Student: The target is an Hpt domain-containing protein from Ralstonia solanacearum.

Target sequence: MLTELFGTDPGQWRVLIDLFCDTVWQDLASLEAAIARRAVADIATAVHRIVGSARMFGHAPIGDAACAVERLAHGSDDSGHARPADLQSAVISLRMRIDAFRRQAQRCEWPDAVGSG

Starting nanobody, numbered sequentially along the chain: QVQLVESGGGLVQAGGSLRLSCAASGRIFDDYAVGWFRQAPGKEREFVAAISWEDGRTYYADSVKGRFTISRDNAKNTVYLQMNSLKPEDTAVYYCAALDENDSTINANSENHYWGQGTQVTVSS

Predicted complex (target, then binder):
């Protein structure tokens, strides 16, 4: 399953949604740790994983926010300096997108995940 | 429509505290966050803090973590920014904004944000 809900099996979609959320949450933590260490290569690696996960799952808002972070991480020394505040704002935007998705997924889960659907 | 009115700005000595209020007139929907941005003289507007309207989750810029606290009172349709341990570097016009969480950005240039008029905070050394 590489896209948004296409099937009719709610339990399978819940597993995929939870996996996506857990994966991007862990990679976000890695990204934030890499930023705190100023480890440029680790920043690029973590955000690239988030971009890939979002594209595979088919979630454009998280994917777009992660791409914005990736561009700022790569462009910091090219034609001007990416300001630390700009990178920080992009990372906060990404976190807000991930949090918003988790809230939406939780609201849509009232047929519970233990197999009622 | 949503209108935002900031209050609570003023002059304060370094190390002091100030509380900003942002009162919203009109409906704030569950998929919005309300937050604060600031603009110092000669600098671009930058993010300070935000709170999700639905679940109260908070977000802070690193420069204010541990010193500023954002909170909300849904019954009064109001968001507060408690600013402690103020520094001269916190001197700025502070703007309240309602941010559409479905928008891909929280930057100051998004057309989907609703903005207040701003309130001046001046921290003397």
């Amino acid at each position: 399953m590489l896209t948004e809900l296409f099937g009719t099996d709610p339990g399978q979609w819940r597993v995929l949604i939870d996996l996506f959320c857990d994966t991007v949450w862990q990679d976000l933590a890695s990204l934030e740790a890499a930023i705190a260490r100023r480890a440029v290569a680790d920043i690029a690696t973590a955000v690239h994983r988030i971009v890939g996960s979002a594209r595979m799952f088919g979630h454009a808002p998280i994917g777009d926010a992660a791409c914005a972070v990736e561009r700022l991480a790569h462009g910091s020394d090219d034609s001007g300096h990416a300001r630390p505040a700009d990178l920080q704002s992009a990372v906060i935007s990404l976190r807000m997108r991930i949090d918003a998705f988790r809230r939406q997924a939780q609201r849509c889960e009232w047929p519970d995940a233990v197999g009622s659907g | 429509q949503v209108q935002l009115v900031e209050s609570g700005g003023g002059l304060v000595q370094a190390g002091g505290s100030l509380r900003l209020s942002c009162a919203a007139s009109g409906r704030i929907f569950d998929d919005y966050a309300v937050g604060w941005f600031r603009q110092a003289p000669g600098k671009e507007r930058e993010f300070v803090a935000a709170i999700s309207w639905e679940d109260g989750r908070t977000y802070y810029a690193d420069s204010v973590k541990g010193r500023f606290t954002i909170s909300r009172d849904n019954a009064k349709n109001t968001v507060y920014l408690q600013m402690n341990s103020l520094k001269p570097e916190d001197t700025a016009v502070y703007y309240c904004a309602a941010l559409d969480e479905n928008d891909s950005t929280i930057n100051a240039n998004s057309e989907n944000h609703y903005w207040g008029q701003g309130t001046q905070v001046t921290v003397s050394s």

All structures and changes in binding here are predictions, not measurements.

What does the first step, S52Q/R57I, do?

Tutor: In the binder's CDR2, S52 grazes target R103, while R57 lies against target D99 and forms a salt bridge with it. The pair is predicted to strengthen binding and becomes the running best. Q52 now rests against R103, I57 makes only light contact, and binder E54 loses its bridge to R103. Better packing may outweigh the lost bridges, though neither mutation is tested alone.

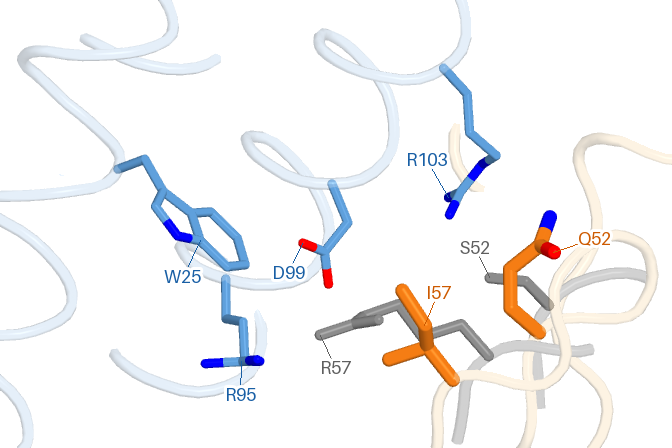
S52Q/R57I near target R95, D99 and R103, with old side chains gray, new ones orange and target residues blue. The close-ups each come from a single predicted structure, whose polar contacts are dashed; the text follows the consensus of the predictions, so the two can differ.

Student: What about D55S/I106E?

Tutor: Binder D55 pairs with target R103, and I106 in CDR3 contacts target I92 and M96, its backbone hydrogen-bonding to S93. This step is predicted to weaken binding greatly, leaving no reliable pose. Losing a salt bridge and putting charge against hydrophobic residues could both contribute.

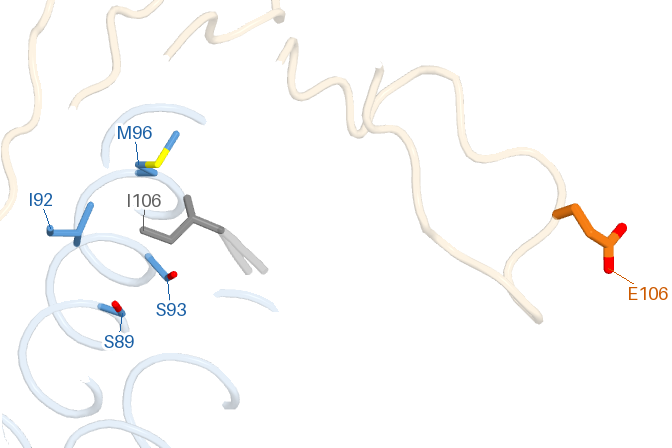
I106E, overlaid on the earlier pose, near target I92, S93 and M96.

Student: And A33Y/S104G?

Tutor: A33 in CDR1 just reaches target M96, and S104 in CDR3 brushes target S93 and R97. Binding is predicted to strengthen, so both mutations carry forward. Y33 packs against M96 and hydrogen-bonds to its backbone, plausibly filling space alanine leaves empty, while G104 only grazes R97. Binder E54 regains its bridge to target R103, and binder D62 loses a hydrogen bond to target Q88.

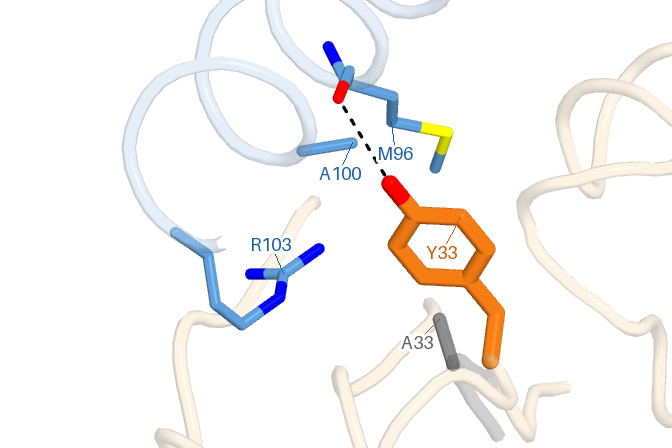
A33Y beside target M96, A100 and R103.

Student: How does N107S fare?

Tutor: N107 in CDR3 has no lasting contact with the target. Predicted binding is essentially unchanged, and the running best stays. Serine makes no steady contact either, which probably explains it.

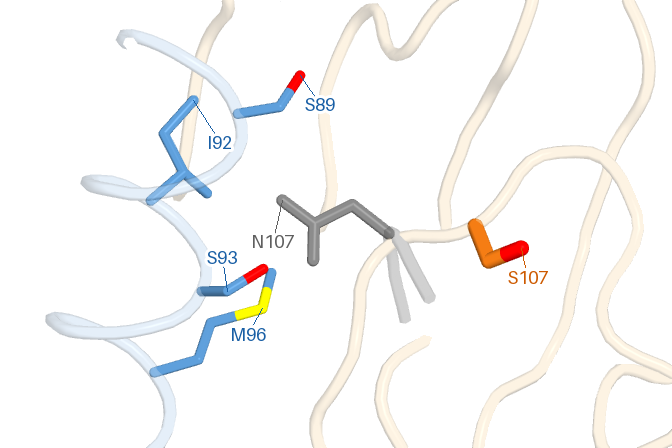
N107S with target S89, I92, S93 and M96.

Student: What happens with Q52D/Y59F?

Tutor: Binder Q52 leans on target R103. Y59, also in CDR2, lies across target I92, R95, M96 and D99, hydrogen-bonding to D99. The pair is predicted to weaken binding sharply. F59 keeps the packing but lacks that bond. D52 bridges to R103, but binder D55 loses its own bridge, and both aspartates sit near the negative D99. Repulsion and the missing hydroxyl may outweigh new contacts from binder Y33 to D99 and binder I57 to target W25.

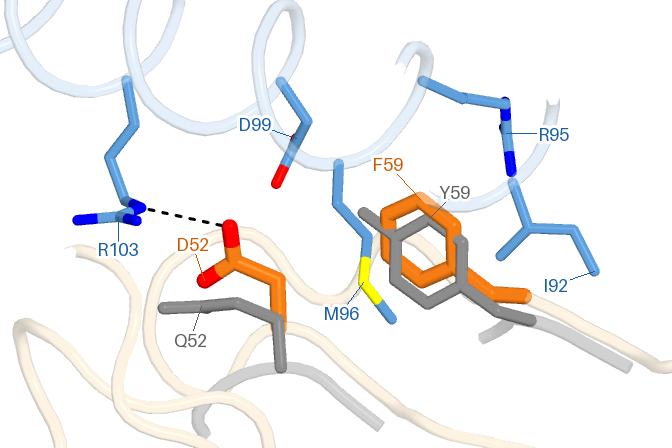
Q52D/Y59F among target I92, R95, M96, D99 and R103.

Student: And Y59R/N102D?

Tutor: Binder Y59 covers that same patch, and N102 in CDR3 hydrogen-bonds to target Q104. A large weakening is predicted, with no dependable pose. Arginine may be a poor substitute for the ring beside positive target R95, though N102D could share the blame.

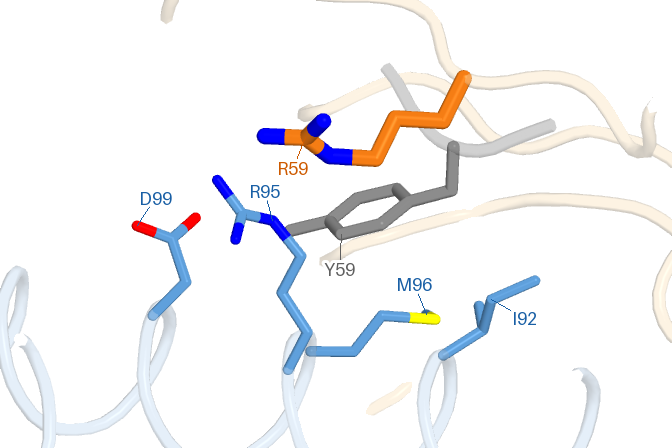
Y59R with target I92, R95, M96 and D99.

Student: What does I57L/Y59D do?

Tutor: Binder I57 skims target R95 and D99, both of which Y59 packs against. These mutations are predicted to weaken binding severely, and the binder's placement becomes uncertain. The likelier cause is aspartate, which removes the ring and would bring negative charge toward D99.

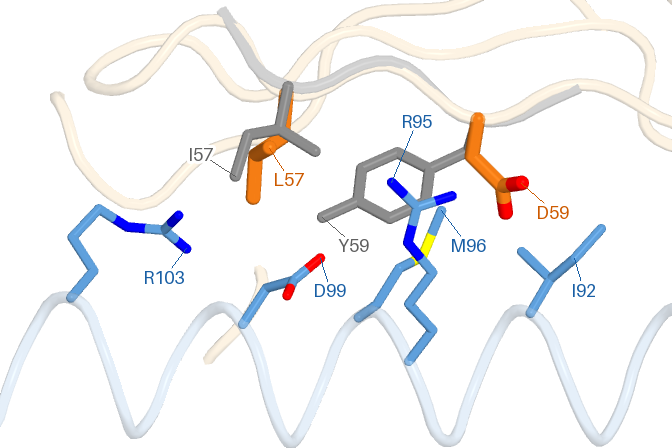
I57L/Y59D, overlaid on the earlier pose, near target R95, M96 and D99.

Student: How about Y59G/E101Q?

Tutor: Besides Y59's patch, this involves E101 in CDR3, which bridges to target R103, contacts A100 and has a backbone hydrogen bond with R97. Binding is predicted to weaken greatly, and no convincing pose emerges. Glycine removes the ring and glutamine the charge, so two anchors may go at once.

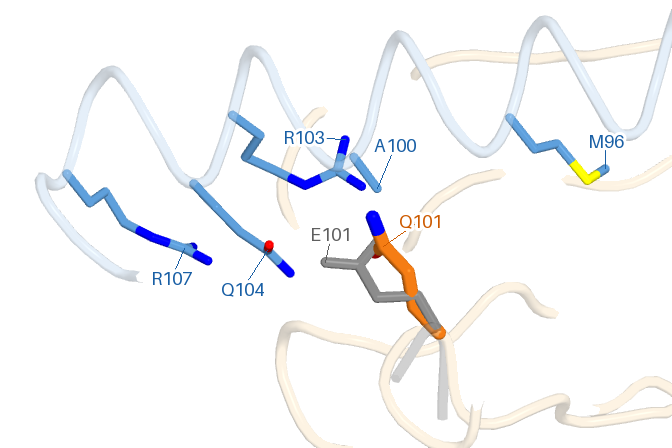
E101Q, overlaid on the earlier pose, near target A100, R103 and Q104.

Student: And Y59K alone?

Tutor: It replaces the binder's ring over target I92, R95, M96 and D99. By itself it is predicted to weaken binding drastically, with no settled pose. Lysine could in principle pair with D99, but charge apparently cannot replace tyrosine's shape and hydrogen bond.

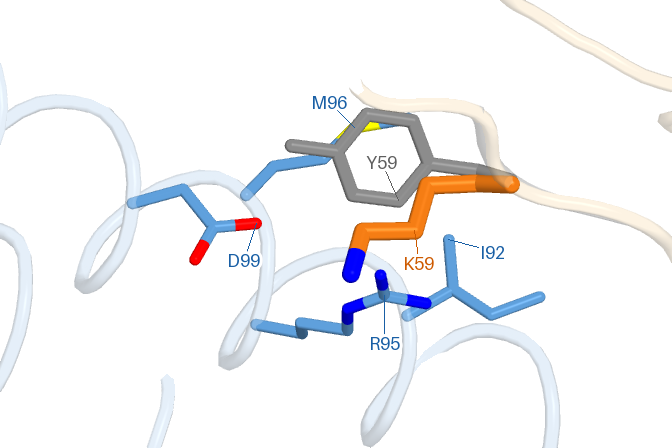
Y59K, overlaid on the earlier pose, near target I92, R95, M96 and D99.

Student: What comes of Y33V/N102P?

Tutor: Binder Y33 packs and hydrogen-bonds at target M96, while N102 bonds to target Q104. The step is predicted to weaken binding. V33 only brushes M96, P102 grazes target A100, and binder E54 and E101 lose their bridges to target R103. The smaller side chain, or a loop constrained by proline, could be responsible.

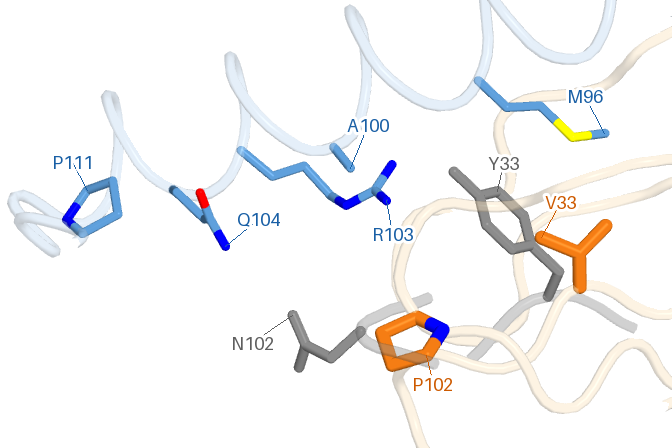
Y33V/N102P near target M96, A100, R103 and Q104.

Student: What about L99W?

Tutor: Binder L99 in CDR3 makes no consistent target contact. Tryptophan is predicted to strengthen binding and joins the running best. W99 just reaches target M96, binder D62 recovers its hydrogen bond to target Q88, and binder E54 loses its bridge to target R103. These small shifts do not clearly explain the gain.

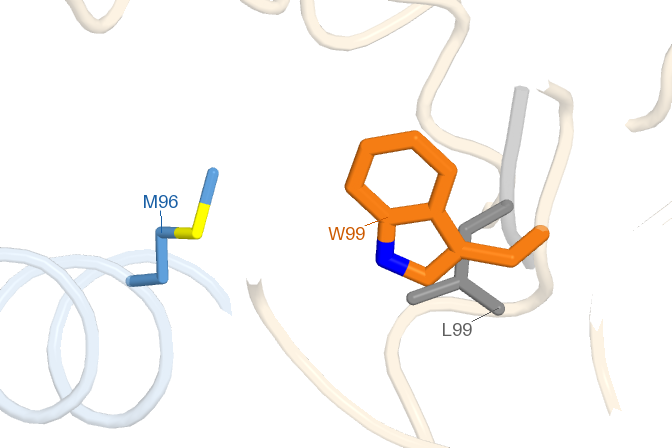
L99W beside target M96.

Student: And A50R/Y59F?

Tutor: A50 in CDR2 lightly touches target M96, part of the patch under binder Y59. The prediction is much weaker binding, without a trustworthy pose. Arginine may crowd that area, while phenylalanine cannot hydrogen-bond to target D99.

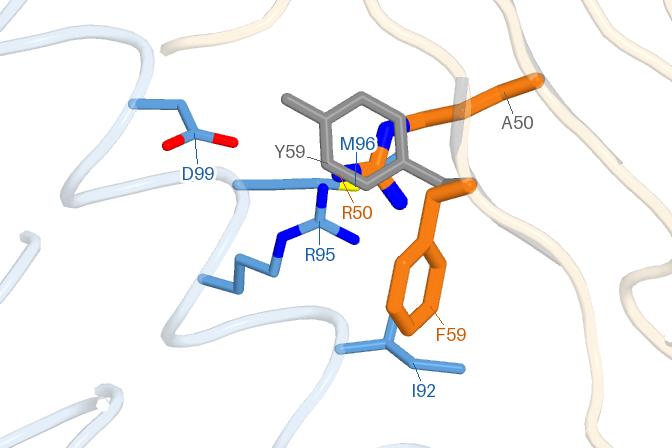
A50R/Y59F, overlaid on the earlier pose, near target M96 and D99.

Student: How does A50D/Y59L do?

Tutor: Starting from the same contacts around target M96, this pair is also predicted to weaken binding greatly. The pose is unresolved, but a charge beside methionine and the loss of tyrosine are both plausible costs.

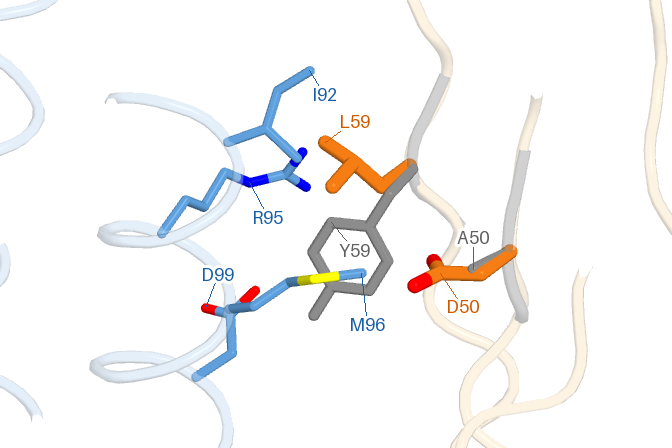
A50D/Y59L, overlaid on the earlier pose, near target M96 and D99.

Student: What does Y59T do?

Tutor: Binder Y59 spans target I92, R95, M96 and D99. Threonine is predicted to weaken binding sharply. It keeps I92 and M96 but seems too short for R95 and D99. Binder Y33 and E101 also lose hydrogen bonds to target M96 and R97, suggesting that tyrosine helps seat the wider interface.

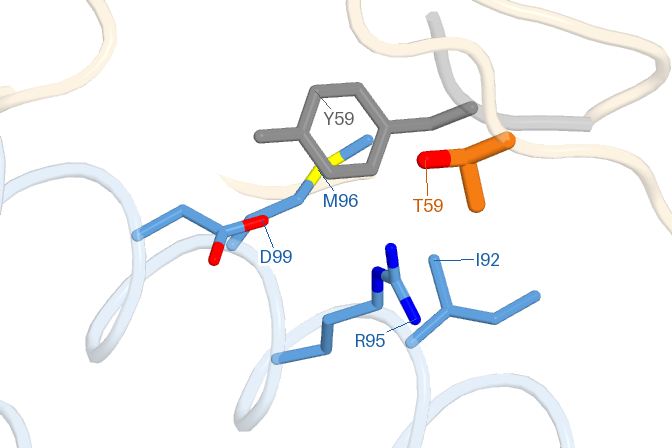
Y59T against target I92, R95, M96 and D99.

Student: And Y33K/G104D?

Tutor: Binder Y33 holds target M96 through packing and a hydrogen bond, and G104 grazes target R97. Binding is predicted to weaken. K33 still contacts M96, but loses the bond and sits near positive target R103. That may outweigh D104's new contacts with M96 and R97 and a hydrogen bond from binder Q52 to R103.

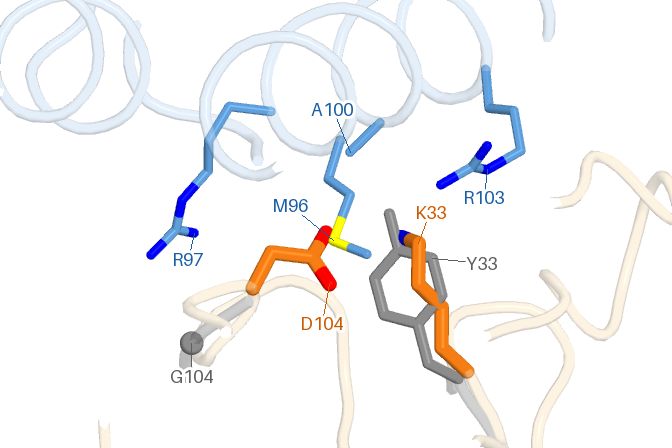
Y33K/G104D near target M96, R97, A100 and R103.

Student: What about Y33A/W99L?

Tutor: Binder Y33 and W99 both meet target M96, the latter only lightly. Restoring the starting residues is predicted to weaken binding. A33 scarcely reaches M96, L99 has no steady contact, and binder E101 loses its backbone bond with target R97. Less coverage of M96 may be the cost, despite a salt bridge gained between binder E44 and target R83.

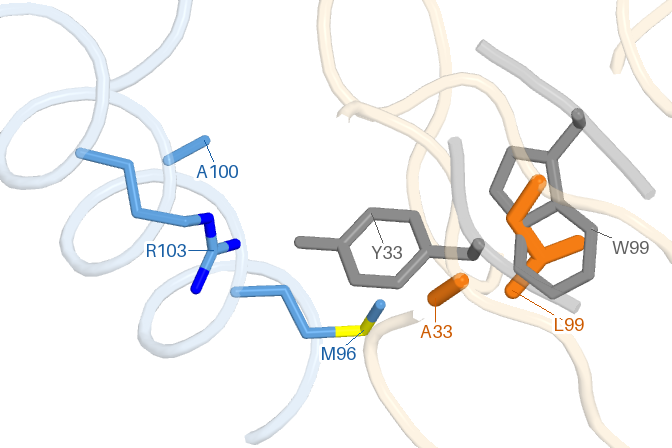
Y33A/W99L with target M96, A100 and R103.

Student: How does Q52D/E101D fare?

Tutor: Binder Q52 and E101 both contact target R103, and E101 also meets R97 and A100. The pair is predicted to weaken binding greatly. Both aspartates bridge to R103, but the shorter D101 loses the other two contacts. That loss, or crowding of negative charges, may matter more than the added bridge.

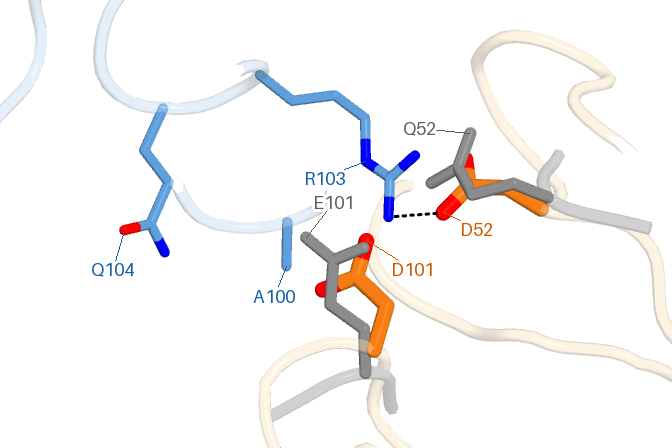
Q52D/E101D near target A100, R103 and Q104.

Student: And Q52M/E54M?

Tutor: Binder Q52 rests on target R103, and E54 bridges to target R107. Predicted binding stays about level, so the running best stands. Both methionines lie against R103, perhaps offsetting the lost bridge.

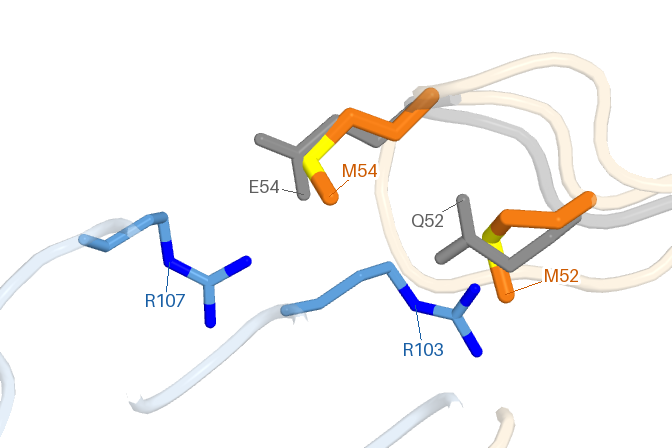
Q52M/E54M beside target R103 and R107.

Student: Which design is best overall?

Tutor: The one carrying A33Y/S52Q/R57I/L99W/S104G, which is predicted to bind far more strongly than the start and has a confidently modelled interface.

Its sequence: QVQLVESGGGLVQAGGSLRLSCAASGRIFDDYYVGWFRQAPGKEREFVAAIQWEDGITYYADSVKGRFTISRDNAKNTVYLQMNSLKPEDTAVYYCAAWDENDGTINANSENHYWGQGTQVTVSS

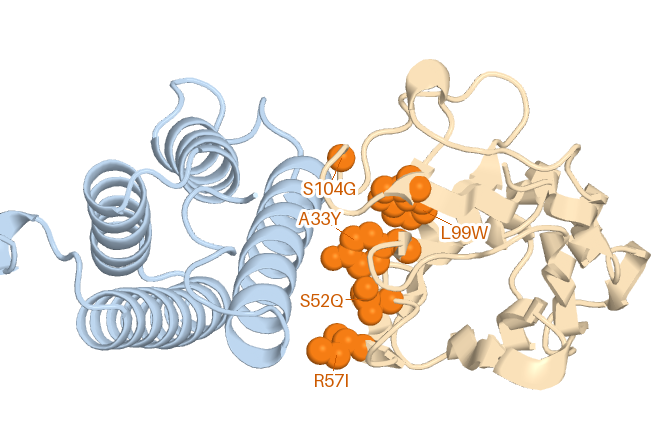
The final complex, with the target pale blue, the binder pale orange and side chains that differ from the start as orange spheres.

Student: What does this target want from a binder?

Tutor: The predictions favor covering the target's helical surface around I92 and M96 with aromatic and hydrophobic side chains. Binder Y59 is the clearest case, with its ring on that patch and its hydroxyl bonded to target D99; every variant replacing it fares far worse. Binder Y33, I106 and framework F47 add packing, T105 hydrogen-bonds to target S93, and W99 helps for less obvious reasons.

Around target R103, they favor keeping the salt bridges from binder D55 and E101, with a neutral packing residue such as glutamine or methionine at position 52. They disfavor designs with aspartate at binder position 52, a small or positive residue at 33, or charge at 50 or 106, although those lessons come from paired mutations.